Side-chain replacements in an antibody Fv directed at a plasmid stabilization protein

The target was a plasmid stabilization protein from Coriobacteriia, possibly a single domain of it, with the sequence: MACEVLWTDLARQDVDGIARYVSINLASPRAARDCLAAFEDAVERISRNPRLYAVSRQPSCTARGLRACFVKRYVMLYSYNDEDSVLVHRVFSTLRDYASIIEKDGEAPYPTTR

The starting Fv was: VH: QVQLQESGPGLVKPSETLSLTCTVSGFSVSNSVLHWVRQAPGKGLEWLGVIYTSEITSYNTPFTSRLTISVDTSKNQFSLKLSSVTAADTAVYYCARSGKKGRLHWGQGTLVTVSS VL: EIVLTQSPDFQSVTPKEKVTITCRASQSVSFYLHWYQQKPDQSPKLLIKHASDLLSGIPSRFSGSGSGTDFTLTINSLEAEDAATYYCQQSFMNRRTFGQGTKLEIK

In silico complex, binder last:
């Protein structure tokens, strides 16, 4: 049975930003749809097997127990509560220094509402 | 045995704040995915919001400015505050918890009427 | 906002018939579509999670199918106890909405 999947506000914003960038800035709406579909497929696999992907070896991610799922040119960082749920924390391009971004995010509170 | 029970005033005046508490047993509100759902008389179900510890609070779009969901770990309770209520907020209010293996545990529901 | 539209709103059915209820989403919800049963004066009961995952203890006559925008709940051989209102509900990216409901009554 698949786990509950939750998204931080930042993670939702990350996915929205990726979709807008690929669709509009790269003028490729089809590639944006394919990318969103790939994220959805990855989340389905994670929800059915939350430990499928290893904890990231990047120190800032390791310290927070974040697992890394690579999807196309992106990394989806998530955590798993052994009881009930998967939490998707962030989604980044693999070309970004996301370990440094995660380090800064760990010092600032996540948004708790929309 | 998992149990949830809603409590609060059955009558609230327009423009005031509707406040409900869900008291739970058989699990800890810590690290639980907790929901509020309502159902107007004769109408369908309406999801209000979810809370998962202090990391996630997500509200249905029409309620983002009026709704607060919070957890009191010391009392093993979680609560709903809905401000500026109108007659449209009259409903049965349910609390619920997402459990293991896809299960969902519901309270019995409590009717709240918004009327002068 | 993702709107879920169920069809039909109401159906009067005979026991042992096959019943099909549809749910259409205004935009893709991937597989994050769930089915609930609610009897009068009772809390809702989850039947199917993630389009097709039948919960433990739910009779095998219930099944779900679909993905994206078009979903179906099927009751393969209706029992009298299945008279209830049925709701679809999506949970795409923490946002949860319900369909308007489909009421099934026994003829």
């Amino acid at each position: 049975m698949a786990c509950e999947v939750l998204w931080t506000d930042l993670a939702r914003q990350d996915v929205d930003g990726i979709a807008r960038y690929v669709s509009i800035n790269l003028a490729s709406p089809r590639a944006a749809r394919d990318c969103l579909a790939a994220f959805e497929d990855a989340v389905e696999r994670i929800s059915r097997n939350p430990r499928l992907y290893a904890v990231s070896r990047q120190p800032s991610c390791t310290a927070r127990g974040l697992r890394a799922c690579f999807v196309k040119r992106y990394v989806m960082l998530y955590s798993y509560n052994d009881e009930d749920s998967v939490l998707v924390h962030r989604v980044f391009s693999t070309l970004r220094d996301y370990a440094s971004i995660i380090e800064k995010d760990g010092e600032a509170p996540y948004p708790t509402t929309r | 045995q998992v149990q949830l029970q809603e409590s609060g005033p059955g009558l609230v005046k327009p423009s005031e704040t509707l406040s409900l508490t869900c008291t739970v047993s058989g699990f800890s509100v810590s690290n639980s995915v907790l929901h509020w759902v309502r159902q107007a008389p004769g109408k369908g179900l309406e999801w209000l919001g979810v809370i998962y510890t202090s990391e996630i609070t997500s509200y249905n779009t029409p309620f983002t400015s009026r709704l607060t969901i919070s957890v009191d770990t010391s009392k093993n309770q979680f609560s709903l505050k809905l401000s500026s209520v109108t007659a449209a907020d009259t409903a049965v209010y349910y609390c619920a918890r997402s459990g293991k293996k896809g299960r969902l545990h519901w309270g019995q529901g409590t009717l709240v009427t918004v009327s002068s | 906002e993702i709107v879920l539209t169920q069809s039909p709103d109401f159906q009067s059915v005979t026991p042992k018939e096959k019943v099909t209820i549809t749910c259409r989403a205004s935009q893709s919800v991937s597989f994050y579509l769930h089915w609930y049963q609610q009897k009068p004066d009772q809390s809702p009961k989850l039947l199917i999670k993630h389009a097709s995952d039948l919960l433990s203890g739910i009779p095998s006559r219930f099944s779900g199918s679909g993905s994206g925008t078009d979903f179906t709940l099927t009751i393969n051989s209706l029992e009298a106890e299945d008279a209830a209102t049925y709701y679809c509900q999506q949970s795409f990216m923490n946002r949860r909405t319900f369909g308007q409901g489909t009421k099934l009554e026994i003829k």

The site combined strand residues (including E4, L6, W7, N81, D84 and L87), helical residues (including R12, D16, E40, E44 and R48) and loops around M1 and E83. Numbering is sequential along each chain; antibody residues are marked heavy-chain or light-chain, and unmarked residues belong to the target. All structures and binding effects were computed, and none was measured.

1. Light-chain N94M replaced a CDR-L3 asparagine that lay against L6 and W7 and hydrogen-bonded to the W7 backbone. It was predicted to hurt binding severely, and the starting design remained the baseline. The variant could not be placed reliably on the target. Methionine lacks the asparagine amide, so loss of the backbone hydrogen bond was a plausible cause.

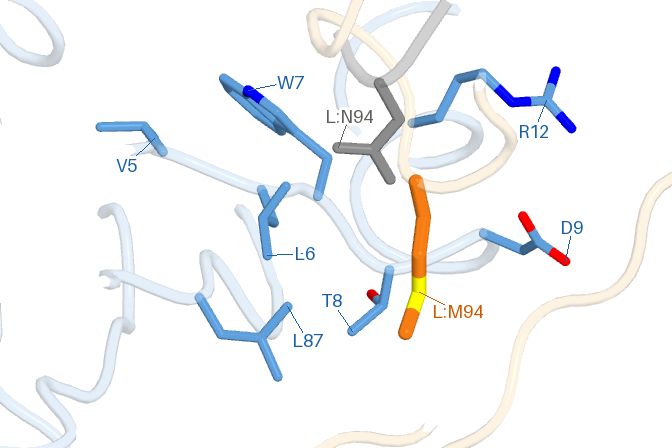
Light-chain N94M beside target L6 and W7, with the old side chain gray, the new one orange and target residues blue. Only one of the repeated predictions is pictured each time, with dashes for its possible hydrogen bonds; the discussion ignores those that don't recur across predictions.

2. Light-chain M93R and R95M replaced a methionine touching W7, R12 and V15 and an arginine close to the like-charged R12. Predicted affinity improved, and the variant became the baseline. The new arginine kept the W7 contact and formed a salt bridge with D16, while the new methionine had no stable partner. The added ion pair, relief of repulsion or both may have contributed.

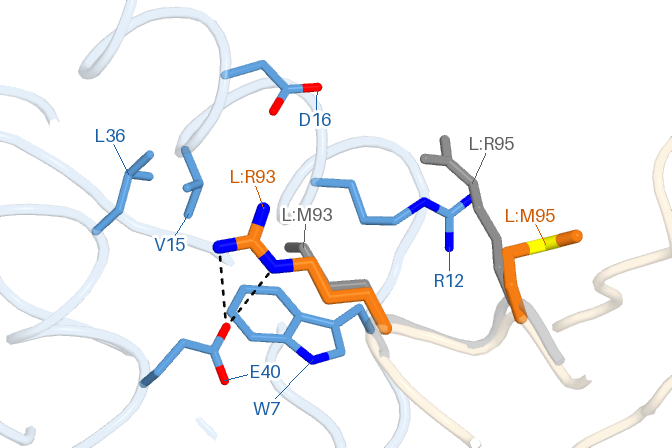
Light-chain M93R and R95M with target W7, R12, V15 and D16.

3. Heavy-chain R97H and K100R altered a CDR-H3 arginine paired with E83 and a lysine that hydrogen-bonded to the D82 backbone and touched E83 and D84. Computed affinity was roughly maintained, and the baseline stood. The histidine only grazed E83, the new arginine rested against it, and light-chain K49 gained contact with M1. The contacts did not explain why the lost polar interactions cost so little.

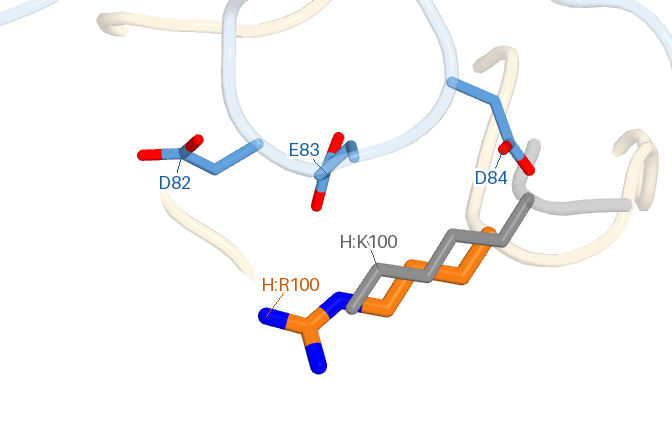
Heavy-chain K100R with target D82, E83 and D84.

4. Heavy-chain V33N and G102F replaced a CDR-H1 valine seated on E4 and L6 and a CDR-H3 glycine that scarcely reached M1. They yielded a looser predicted binder and were dropped. The asparagine touched L6 and hydrogen-bonded to S85, and the phenylalanine met E4, but the Fv shifted. Although other hydrogen bonds formed, heavy-chain Y52 lost its bond to N81 and light-chain D53 lost M1 and R48. Added bulk or polarity may have forced the move.

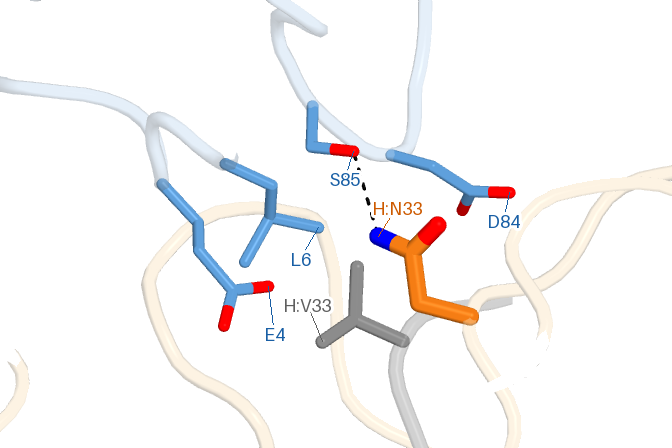
Heavy-chain V33N with target E4, L6 and S85.

5. Heavy-chain Y52S and I56V shortened two CDR-H2 residues: a tyrosine that covered L6, N81, S85 and L87 and hydrogen-bonded to N81, and an isoleucine on T8 and L87. Relative to the baseline, the variant was expected to bind worse and was not kept. Valine preserved the isoleucine's contacts, but serine hardly reached L6 and L87, and the light-chain D53 bridge to R48 was lost. Poorer hydrophobic coverage perhaps outweighed a new bond from heavy-chain T53 to N81.

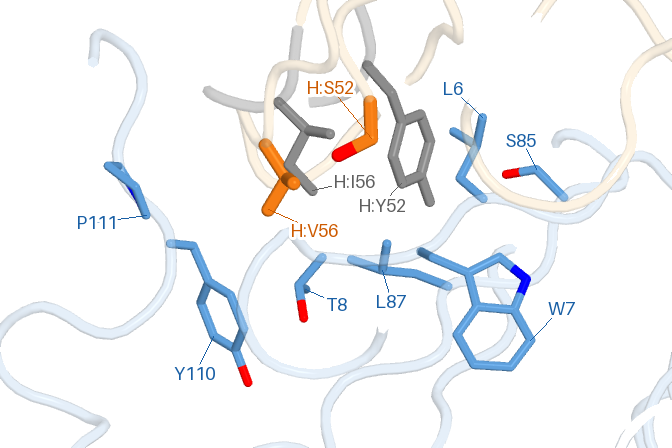
Heavy-chain Y52S and I56V with target L6, T8, S85 and L87.

6. Heavy-chain E55M and light-chain L55Y changed a CDR-H2 glutamate with no lasting target contact and a CDR-L2 leucine lying against M1. The pair was predicted to harm binding greatly, leaving the baseline unchanged. No dependable binding geometry emerged. Tyrosine may have been too large beside M1, but neither replacement was tested alone.

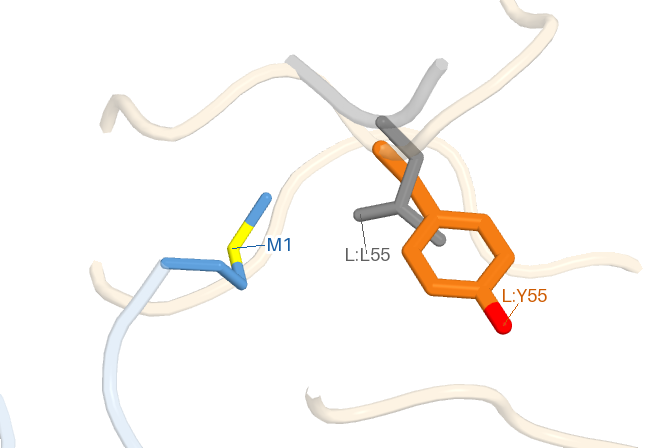
Light-chain L55Y near target M1, with the variant laid onto the earlier design's pose.

7. Heavy-chain K101R and L104V replaced a CDR-H3 lysine that brushed M1 and D84 and a leucine without a consistent target partner. Modelled affinity rose, and both were carried forward. The arginine's backbone hydrogen-bonded to D84, heavy-chain S98 settled against E4, and the valine remained unengaged. Since neither gain involved the new side chains directly, a better-seated loop seemed a likely explanation.

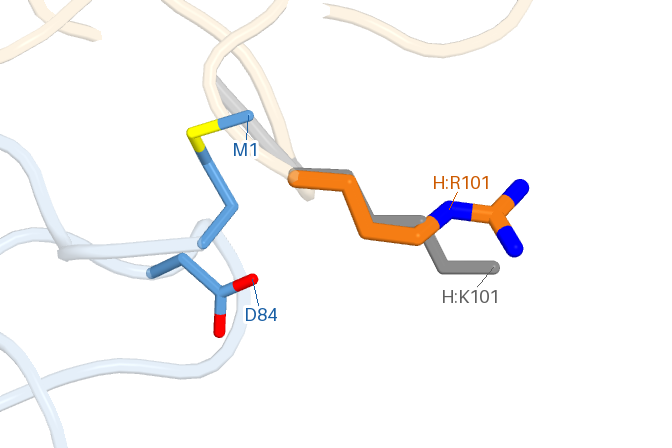
Heavy-chain K101R with target M1 and D84.

8. Heavy-chain R101V and light-chain F92N removed that arginine, whose backbone bonded to D84, and a CDR-L3 phenylalanine resting on E40. The variant's predicted affinity decreased, and it was set aside. The valine only skimmed M1, the asparagine found no stable contact, and heavy-chain Y52 and K100 lost L87 and D84, respectively. Light-chain S30 reached E40, but apparently did not make up for these losses.

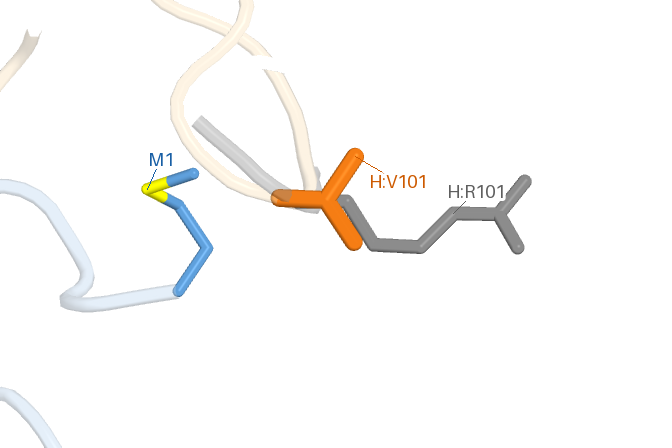
Heavy-chain R101V with target M1.

9. Heavy-chain Y52L exchanged the tyrosine that now touched L6, S85 and L87 and hydrogen-bonded to N81. It yielded a tighter binder in the computation and entered the baseline. Leucine retained only the L6 contact, so the contacts alone did not account for the gain. One inference was that this position preferred a nonpolar side chain, the hydroxyl's hydrogen bond not repaying the cost of removing it from water.

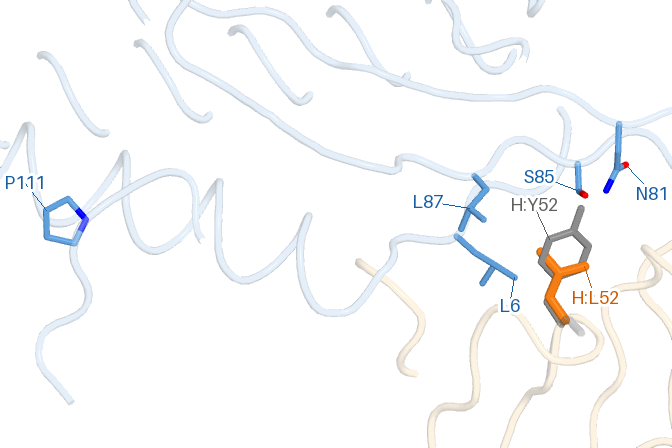
Heavy-chain Y52L with target L6, N81, S85 and L87.

10. Light-chain R93K and N94I replaced the arginine on W7, by now paired with E40, and the asparagine that touched L6 and W7 and bonded to the W7 backbone. The variant was predicted to bind far worse than the baseline and was discarded. Its placement on the target was uncertain. As in variant 1, a nonpolar residue at light-chain position 94 could not supply the side-chain hydrogen bond, although the lysine may also have contributed.

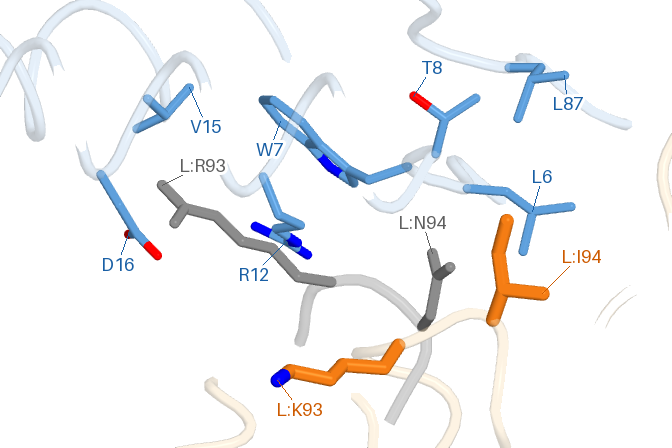
Light-chain R93K and N94I with target L6, W7, R12 and D16.

11. Heavy-chain K100Y and light-chain F31K replaced the lysine engaging D82, E83 and D84 and a CDR-L1 phenylalanine lying on E44. Together they hurt predicted binding badly, and neither was retained. Tyrosine touched only E83, the new lysine sat near R48, and heavy-chain S98 lost E4. Removing a positive charge from an acidic patch and adding one beside an arginine were both plausible penalties.

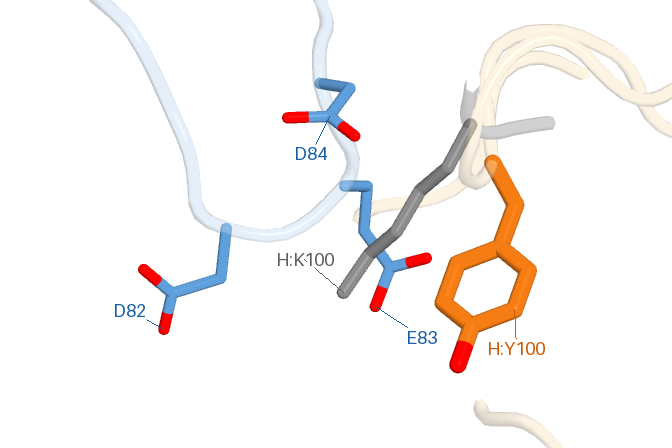
Heavy-chain K100Y with target D82, E83 and D84.

12. Heavy-chain S98G removed the small CDR-H3 side chain that rested against E4. Computed affinity declined, so the serine stayed. Glycine made only marginal contact with E4, and light-chain K49 lost its salt bridge to that residue. A new hydrogen bond from heavy-chain H35 to E4 and contact between heavy-chain L52 and P111 did not appear to compensate. Glycine may also have loosened the loop.

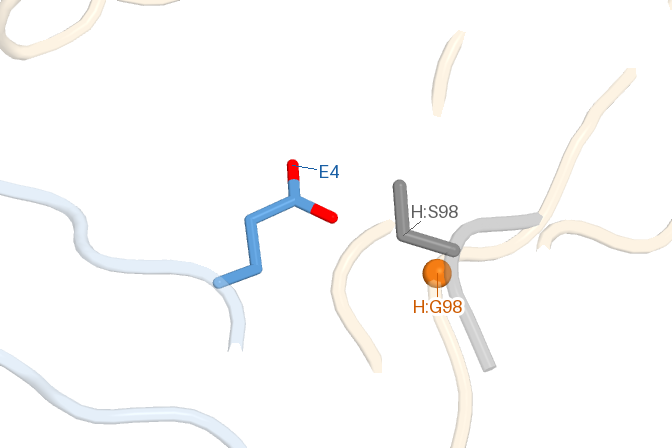
Heavy-chain S98G with target E4.

13. Heavy-chain L52F put an aromatic ring in place of the leucine on L6. Predicted affinity was essentially maintained, and leucine remained in the baseline. Phenylalanine reached S85 and L87 as well as L6, while heavy-chain I56 lost T8. The exchange suggested that either sizeable nonpolar side chain suited this patch.

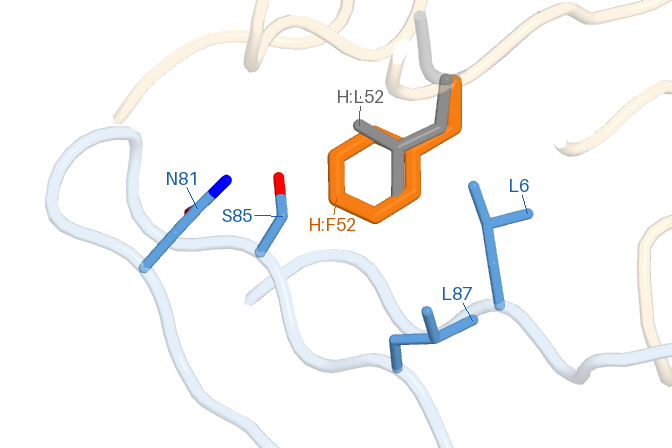
Heavy-chain L52F with target L6, N81, S85 and L87.

14. Heavy-chain S32G and G102I changed a CDR-H1 serine in faint contact with E83 and the glycine at the edge of M1. They yielded a much looser predicted binder and were not adopted. The new glycine still grazed E83 and the isoleucine lay against M1, but light-chain L55 lost M1, heavy-chain S98 lost E4, and the heavy-chain N31 backbone lost its bond to N81. Crowding by isoleucine or a more flexible CDR-H1 could have been responsible.

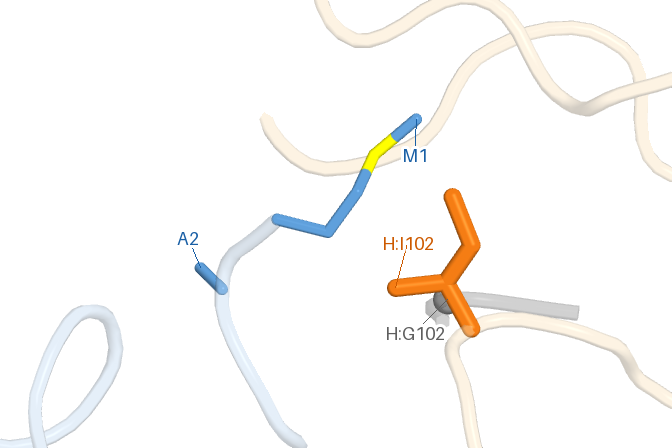
Heavy-chain G102I with target M1 and A2.

15. Light-chain F31D and R93M replaced the phenylalanine on E44 and the arginine that touched W7 and paired with E40. Relative to the baseline, which was kept, the variant was expected to bind far worse. No trustworthy arrangement of the complex was obtained. Aspartate may have been repelled by E44, and methionine, though accommodated in the starting design, could not preserve the salt bridge.

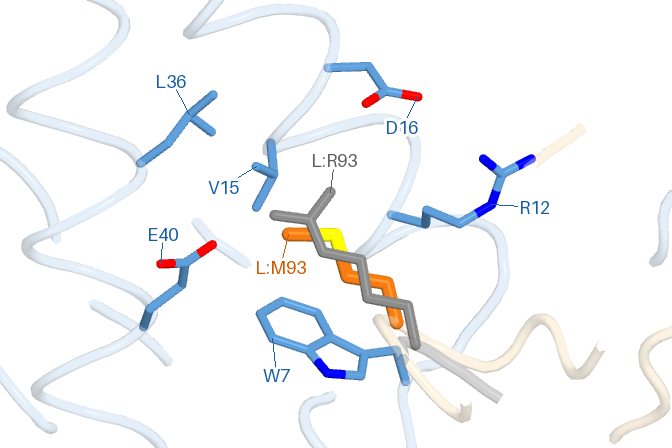
Light-chain R93M with target W7, D16 and E40.

The best design overall was variant 9, which carried light-chain M93R and R95M with heavy-chain Y52L, K101R and L104V. It was predicted to bind far better than the starting Fv, through a confidently modelled interface, and its sequence was: VH: QVQLQESGPGLVKPSETLSLTCTVSGFSVSNSVLHWVRQAPGKGLEWLGVILTSEITSYNTPFTSRLTISVDTSKNQFSLKLSSVTAADTAVYYCARSGKRGRVHWGQGTLVTVSS VL: EIVLTQSPDFQSVTPKEKVTITCRASQSVSFYLHWYQQKPDQSPKLLIKHASDLLSGIPSRFSGSGSGTDFTLTINSLEAEDAATYYCQQSFRNMRTFGQGTKLEIK

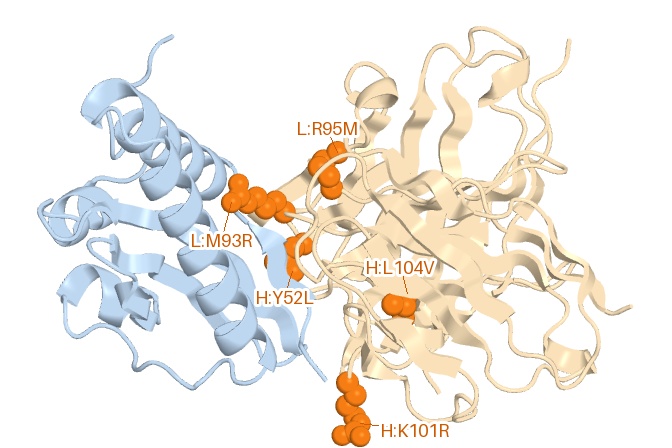
The whole final complex, with the target pale blue, the binder pale orange and side chains that differ from the start as orange spheres.

Taken together, the predictions favored a binder that gripped the strand from E4 to W7 and offered positive charge to the acidic residues of the site. On the strand, they favored asparagine at light-chain 94 for the W7 backbone, leucine or phenylalanine at heavy-chain 52 over L6, and serine over glycine at heavy-chain 98 beside E4. Heavy-chain V33 and I56 added nonpolar packing. Among the basic residues, light-chain K49 and R96 paired with E4, light-chain R93 paired with D16 or E40, and heavy-chain R97, K100 and R101 lined D82 to D84, with some tolerance for substitution. The best design also kept light-chain F31 and F92 against E44 and E40, light-chain L55 on M1 and light-chain D53 paired with R48.

The predictions disfavored nonpolar residues at light-chain 94. Less certainly, because the evidence came from paired replacements, they argued against bulk at heavy-chain 102 or light-chain 55, small polar residues at heavy-chain 33 and 52 or light-chain 92, loss of the basic side chains at heavy-chain 100 and 101, and charge of either sign at light-chain 31.